Side-chain substitutions in a minibinder against an Aeromonas autotransporter

The target is an autotransporter from Aeromonas.

Target sequence: MKKILLPVCVIIGFLSPNLWAQDAFNYARGSVNWAYNKSDYFEGKGSDAKSYNGLSFDISKGFGTNFYGRGGMEFLSRNGGKDNATIANIGLGMFTSLRHGISLYSEAGLLGAGVEREFVKNVSKSANEKFAVDSSSERNIYGELGIHYRIGTVDLKSGYRYAHVIDDMHDIKIGADYNFNSKWALTADYTYRFWEPQQGSITSLGIKYTF

Starting binder sequence: GRRERLLKFLRRRLRRRIRNDDPAEAAIADFVLFFFLGGNMKEVIELFAELFPHLIRRFFREEFGQ

Here is the predicted structure of the unmutated complex.
Amino acid sequence: MKKILLPVCVIIGFLSPNLWAQDAFNYARGSVNWAYNKSDYFEGKGSDAKSYNGLSFDISKGFGTNFYGRGGMEFLSRNGGKDNATIANIGLGMFTSLRHGISLYSEAGLLGAGVEREFVKNVSKSANEKFAVDSSSERNIYGELGIHYRIGTVDLKSGYRYAHVIDDMHDIKIGADYNFNSKWALTADYTYRFWEPQQGSITSLGIKYTF
Amino acid sequence: GRRERLLKFLRRRLRRRIRNDDPAEAAIADFVLFFFLGGNMKEVIELFAELFPHLIRRFFREEFGQ
Repeated sequence: MKKILLPVCVIIGFLSPNLWAQDAFNYARGSVNWAYNKSDYFEGKGSDAKSYNGLSFDISKGFGTNFYGRGGMEFLSRNGGKDNATIANIGLGMFTSLRHGISLYSEAGLLGAGVEREFVKNVSKSANEKFAVDSSSERNIYGELGIHYRIGTVDLKSGYRYAHVIDDMHDIKIGADYNFNSKWALTADYTYRFWEPQQGSITSLGIKYTF
Repeated sequence: GRRERLLKFLRRRLRRRIRNDDPAEAAIADFVLFFFLGGNMKEVIELFAELFPHLIRRFFREEFGQ
């Protein structure tokens, strides 16, 4: 396999093929998302922010002894509405093993967010309200810190990501992967996001392939 | 400016590489450069939507093809 899914891990360019076996940072993953969002970026008539669903994808490739690159895409759309959020990130990180399956990691890179929000335009006396979509986007540096803990066939994960895009975005993440074998795992992740365009919980279930 | 011309060039080349079934690594590199040079987020999303099926097809071909 000549790395058809790996080049997202850049320092722009392919430096060394000198791979080491750090499964936690050599993977591709696809997930389905379910989210509950309490905030509404624009006025939401009759809406406590509601359920969202979506998809996310990410890929990671290790380099050298302790380094990796990671890229991801997250899509969320509001059920029954036109609201949506897309987050893309590409970054570099490093990890260090402490003991007994525990690793710490840190990561930094560029994160972009695009948000579309549905709102009701002012209409004079019409029986028909007209809905419009407003959009915002921003791209900025992000940072992430976290812990990975491997126990037998299970990987436990926790992390915190920060970026200022449109508003301060704080992601507190926890997750678990069940490894069927050396290549395939089921993943379950939970993120609580503090971010004005989308504040609330995101649950993700997915499949991970380790290179 | 020069950045906008580069972004247009990268977008065009990425789409050509997808159409021509070029190696995934080349297409991904163009996408990464487009993202880092500040490409419009709507275009980033569009390009990802075009790139992803190509990556999936190449992945399955290489991992499970004979």

All structures and effects on binding described here are computed, not measured.

What does F36V do to the starting binder, whose Phe36, in helix 2, rests against target Ile90 and Leu110?

Prediction: The modelled interface improves, and this mutant becomes the incumbent. Val36 only grazes those residues, but binder Phe35 gains contact with target Asn89, and binder Phe59 with target Trp184. The smaller side chain may let its neighbours settle more closely.

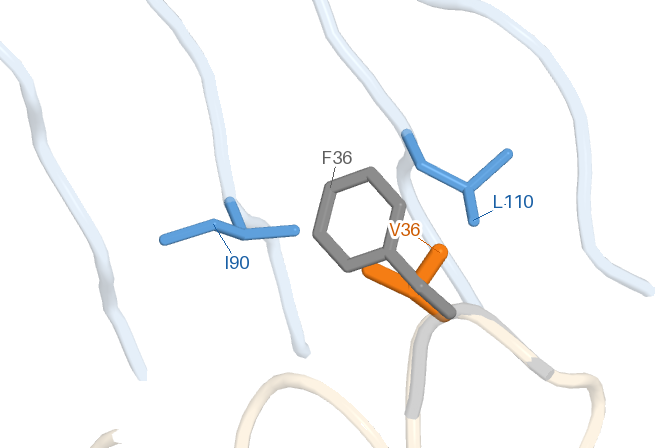
F36V beside target Ile90 and Leu110, with the old side chain gray, the new one orange and target residues blue. Dashes in these pictures mark polar contacts in a single prediction; the discussion ignores those that don't recur across predictions.

What follows from combining F31V, M41V and F52L? Binder Phe31 brushes target Met73; in helix 3, Met41 covers target Gly112, Ala113 and Ser137, and Phe52 meets target Phe57.

Prediction: The modelled interface deteriorates sharply, and the incumbent stays. No reliable binding position emerges. Shrinking three hydrophobic side chains together probably removes too much packing.

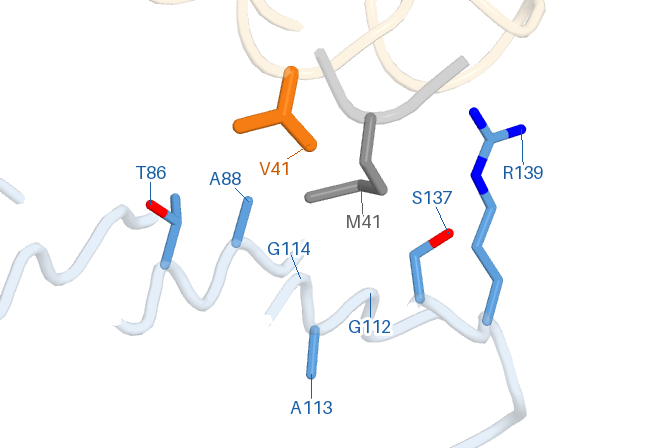
M41V near target Gly112, Ala113 and Ser137.

How does a mutant with G39D, M41L and I45H fare? The binder's loop residue Gly39 makes a backbone hydrogen bond to target Arg139, Met41 lies over target Gly112 and Ala113, and Ile45 touches target Phe75 and Thr86.

Prediction: It is expected to be a far weaker binder and is dropped. Its placement is uncertain. Aspartate may strain the loop, or histidine may fit poorly, but the effects cannot be separated.

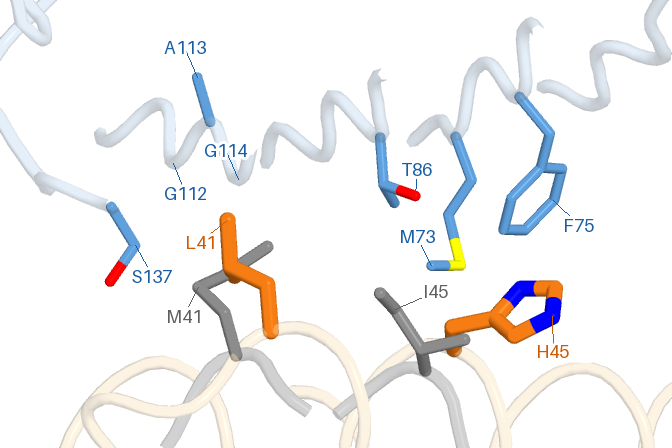
M41L and I45H near target Phe75, Thr86 and Gly112.

What about M41F, I45K and H54Y, all in helix 3? Binder Met41 and Ile45 have the contacts just described, while His54 has no consistent partner.

Prediction: The set is expected to enhance affinity and is carried forward. Phe41 keeps methionine's contacts and adds target Thr86, Ala88 and Gly114. Lys45 touches target Thr86 and forms a salt bridge with target Glu116, while Tyr54 remains unengaged. Broader packing or the charge pair could account for the gain.

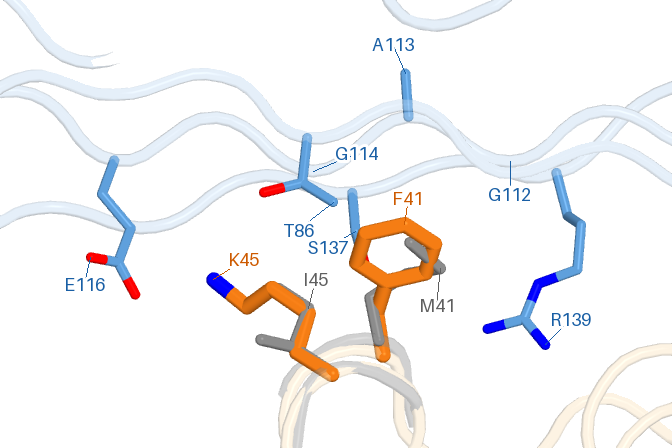
M41F and I45K with target Thr86, Gly114 and Glu116.

What happens with F41G, K45F and F52W? Binder Phe41 spans the patch around target Gly112, Lys45 pairs with target Glu116, and Phe52 leans on target Phe57.

Prediction: The predicted effect is strongly negative, so the incumbent stands. The complex has no dependable arrangement. Glycine plausibly leaves the patch uncovered, though the lost charge or bulky tryptophan may contribute.

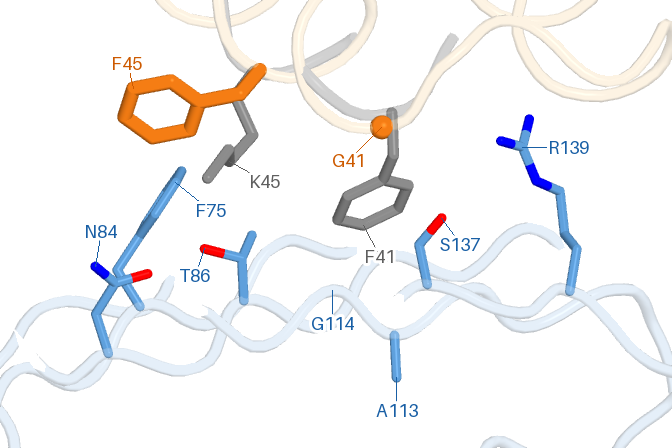
F41G and K45F laid onto the incumbent's pose, near target Phe75, Thr86 and Ala113.

How does K45P alone affect binding, given that the lysine contacts target Thr86 and Glu116?

Prediction: It is predicted to impair binding severely and is discarded. The binder cannot be placed with confidence. Proline lacks a backbone amide hydrogen and probably distorts helix 3.

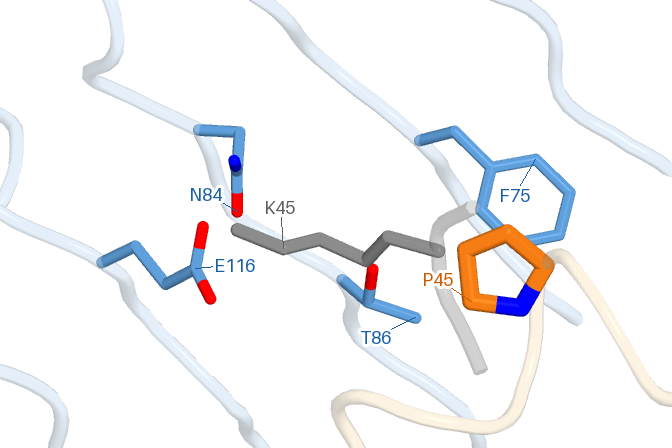
K45P near target Phe75, Thr86 and Glu116.

What is the effect of F34Q, which replaces a helix 2 ring that only skims target Arg139?

Prediction: This substitution is expected to reduce affinity greatly and is not kept. No convincing bound structure results. So faint a contact does not explain the loss; the ring may support the binder's own fold.

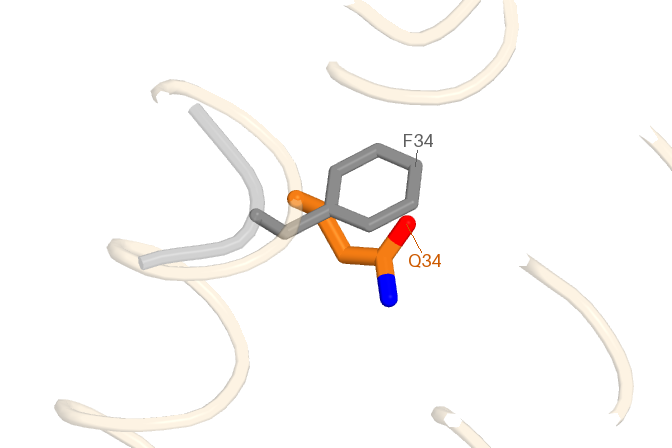
F34Q, with no target residue close enough to be drawn.

How do N40P, F41M and F52L compare with the incumbent? Binder Asn40, in the loop, brushes target Arg139, Phe41 covers the target's Gly112 patch, and Phe52 touches target Phe57.

Prediction: The predicted effect is positive, making this the new incumbent. Pro40 and Leu52 keep their predecessors' partners, and Met41 holds the patch apart from target Ala88. Binder Phe31 now presses on target Met73 and binder Phe64 on target Trp184, while Lys45 loses target Thr86 and the salt bridge, which therefore appears dispensable. Proline may steady the loop, but no mutant isolates it.

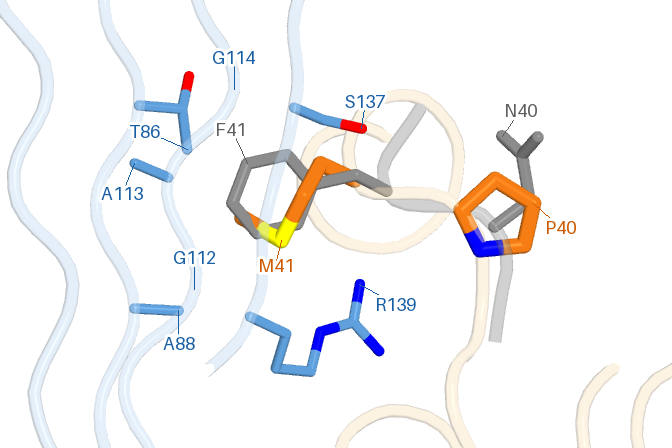
F41M and N40P near target Thr86, Gly112 and Arg139.

What do F35Q, L52F and E63D do together? Binder Phe35 lies across target Ala88, Asn89, Ile90, Leu110, Leu111, Gly112 and Arg139, with a backbone hydrogen bond to that arginine. Leu52 meets target Phe57, and Glu63 touches and hydrogen bonds to target Tyr209.

Prediction: The modelled interface deteriorates badly, and the incumbent remains. No trustworthy pose is found. Polar glutamine probably suits the largely nonpolar site poorly, and the shorter aspartate may not reach the tyrosine.

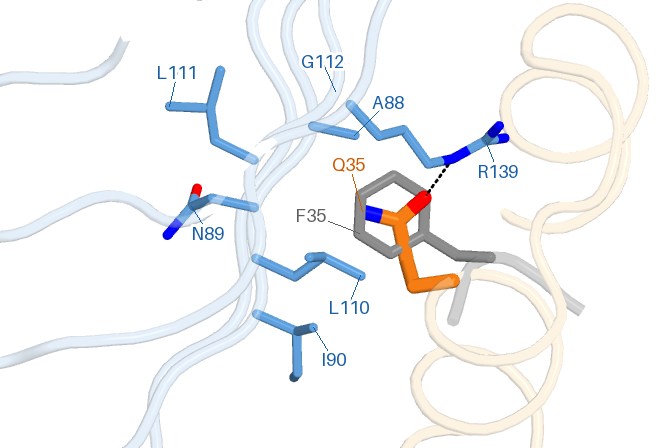
F35Q among target Ala88, Ile90, Leu110 and Arg139.

And F35I with G38H and F59Y? Binder Phe35 occupies that same site, Gly38 grazes target Arg139 from the loop, and Phe59 contacts target Trp184 and Tyr209.

Prediction: This mutant is expected to be a much weaker binder and is set aside. Its position on the target is unresolved. Isoleucine may not replace a flat ring, or histidine may disturb the turn.

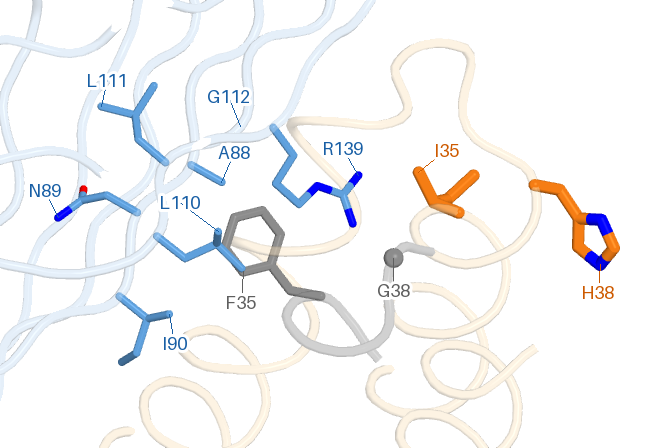
F35I and G38H laid onto the incumbent's pose, near target Ile90, Leu110 and Arg139.

What results from F35L, F48L and L52F? Binder Phe35 bridges the target strands bearing Ile90 and Leu110, Phe48 nestles among target Phe57, Met73 and Phe75, and Leu52 also touches Phe57.

Prediction: Together they are predicted to impair binding heavily, and none is retained. The binding geometry is uncertain. Phenylalanine at 52 served in earlier incumbents, so the two lost rings are likelier causes.

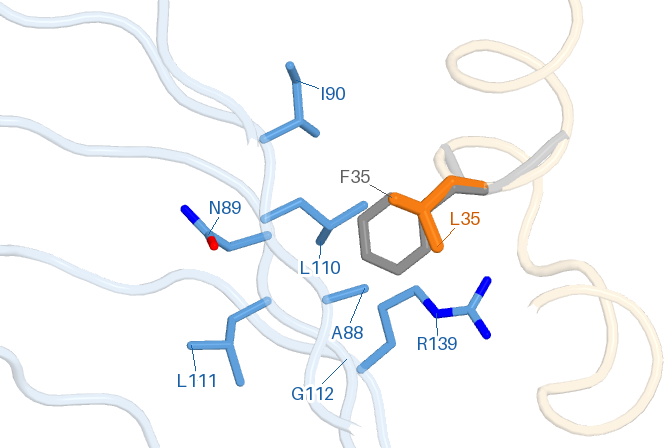
F35L laid onto the incumbent's pose, beside target Ala88, Ile90 and Leu110.

What if F35L comes with F34L and L52D? Binder Phe34 has no persistent target contact here, while Phe35 and Leu52 sit as before.

Prediction: The predicted effect is markedly negative, leaving the incumbent in place. No credible complex is obtained. Besides removing two rings, the set puts a charge where leucine met target Phe57, which is probably costly.

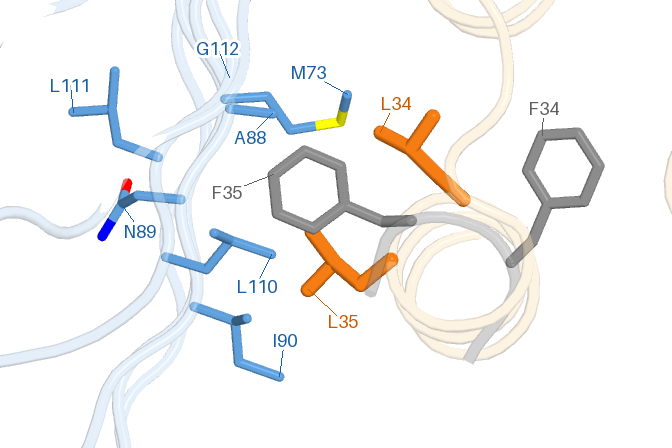
F35L and F34L near target Met73, Ile90 and Leu110.

How does the binder respond to G38P, at the loop glycine that lightly touches target Arg139?

Prediction: The modelled interface deteriorates greatly, and glycine stays. Pro38 still grazes the arginine, but binder Phe35 loses its packing against it. Proline's restricted backbone may reshape the turn.

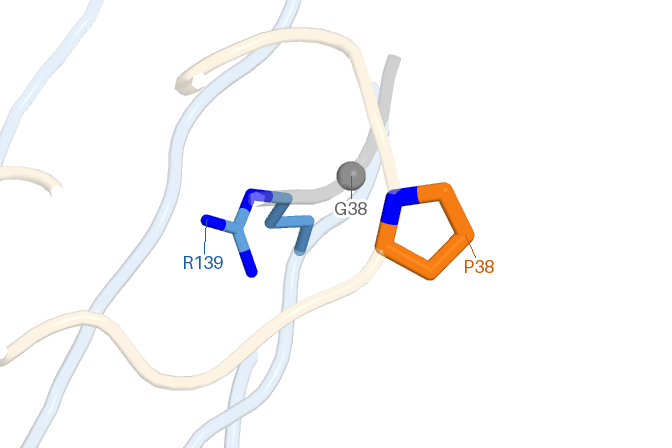
G38P beside target Arg139.

What does F48W do where the binder's phenylalanine meets target Phe57, Met73 and Phe75?

Prediction: The predicted effect is roughly neutral, and the incumbent keeps Phe48. Tryptophan touches the same residues, suggesting that a larger ring fits but adds little.

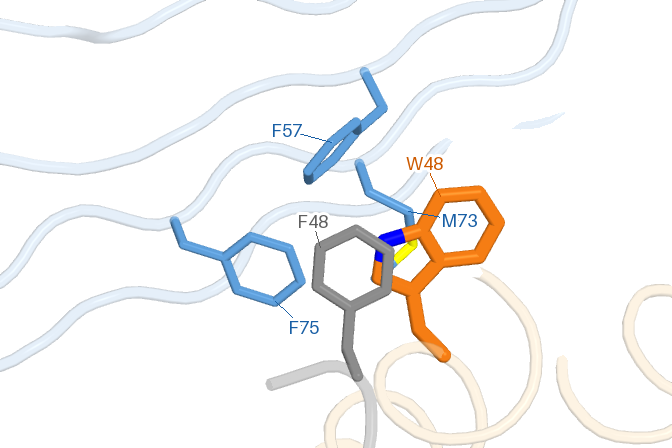
F48W among target Phe57, Met73 and Phe75.

How does V36I compare, given that binder Val36 only skims target Ile90 and Leu110?

Prediction: Expected affinity is about the same, so valine is retained. Ile36 sits more firmly against target Ile90 without evident benefit. Either branched side chain seems to fit where phenylalanine may be too bulky.

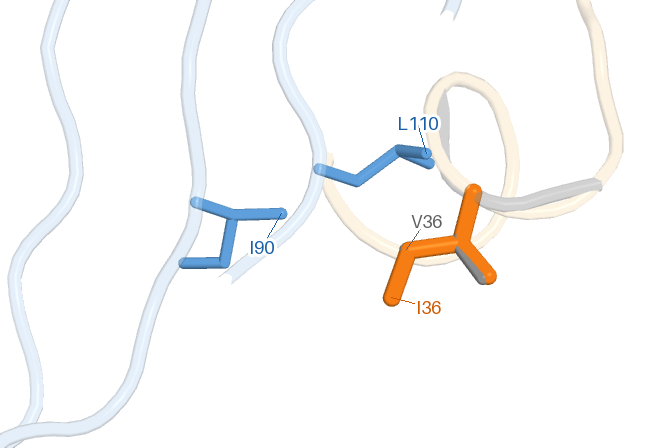
V36I beside target Ile90 and Leu110.

What comes of L37F, K45P and E63F? Binder Leu37, in helix 2, has no regular target partner, Lys45 now rests on target Phe75, and Glu63 hydrogen bonds to target Tyr209.

Prediction: The combination is expected to reduce affinity drastically and is not adopted. It yields no reliable pose. Proline at 45, damaging alone earlier, may suffice, though the lost hydrogen bond could add to the cost.

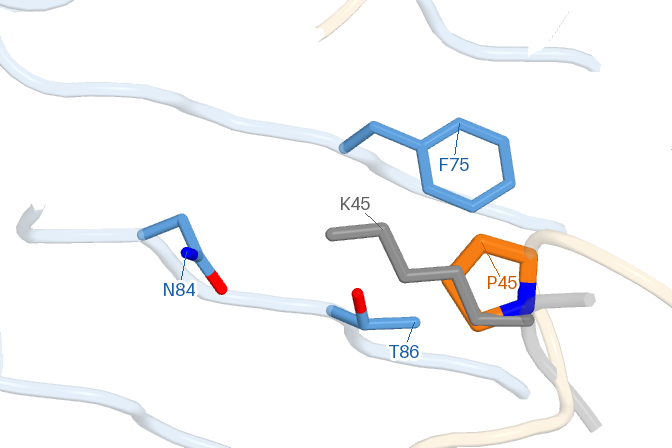
K45P near target Phe75, Asn84 and Thr86.

The best design overall carries F36V, N40P, I45K, F52L and H54Y, and is expected to be a far stronger binder than the start.

Its sequence: GRRERLLKFLRRRLRRRIRNDDPAEAAIADFVLFFVLGGPMKEVKELFAELLPYLIRRFFREEFGQ

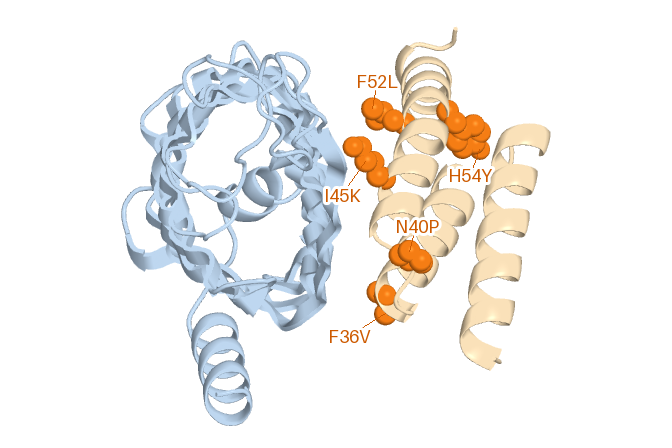
The whole final complex, with the target pale blue, the binder pale orange and side chains that differ from the start as orange spheres.

The predictions favor a binder that lays hydrophobic side chains across this target's strands. Binder Phe35 covers the site around target Ile90 and Leu110, and its backbone joins that of Gly39 in hydrogen bonding to target Arg139. Every mutant lacking this ring fares far worse, though each has other substitutions too. Binder position 41 suits methionine or phenylalanine over the small target residues around Gly112, and position 48 suits an aromatic ring against target Phe57, Met73 and Phe75.

Around this core, the models favor valine or isoleucine at binder position 36, and accept leucine or phenylalanine at 52. Binder Phe31 and Val44 meet target Met73, Val32 meets target Ile90, and binder Phe59, Glu63 and Phe64 together engage target Trp184 and Tyr209. The predictions argue against stripping several hydrophobic side chains at once, replacing binder Phe34 with glutamine, or placing proline at 38 or 45, although the loop accommodates it at 40.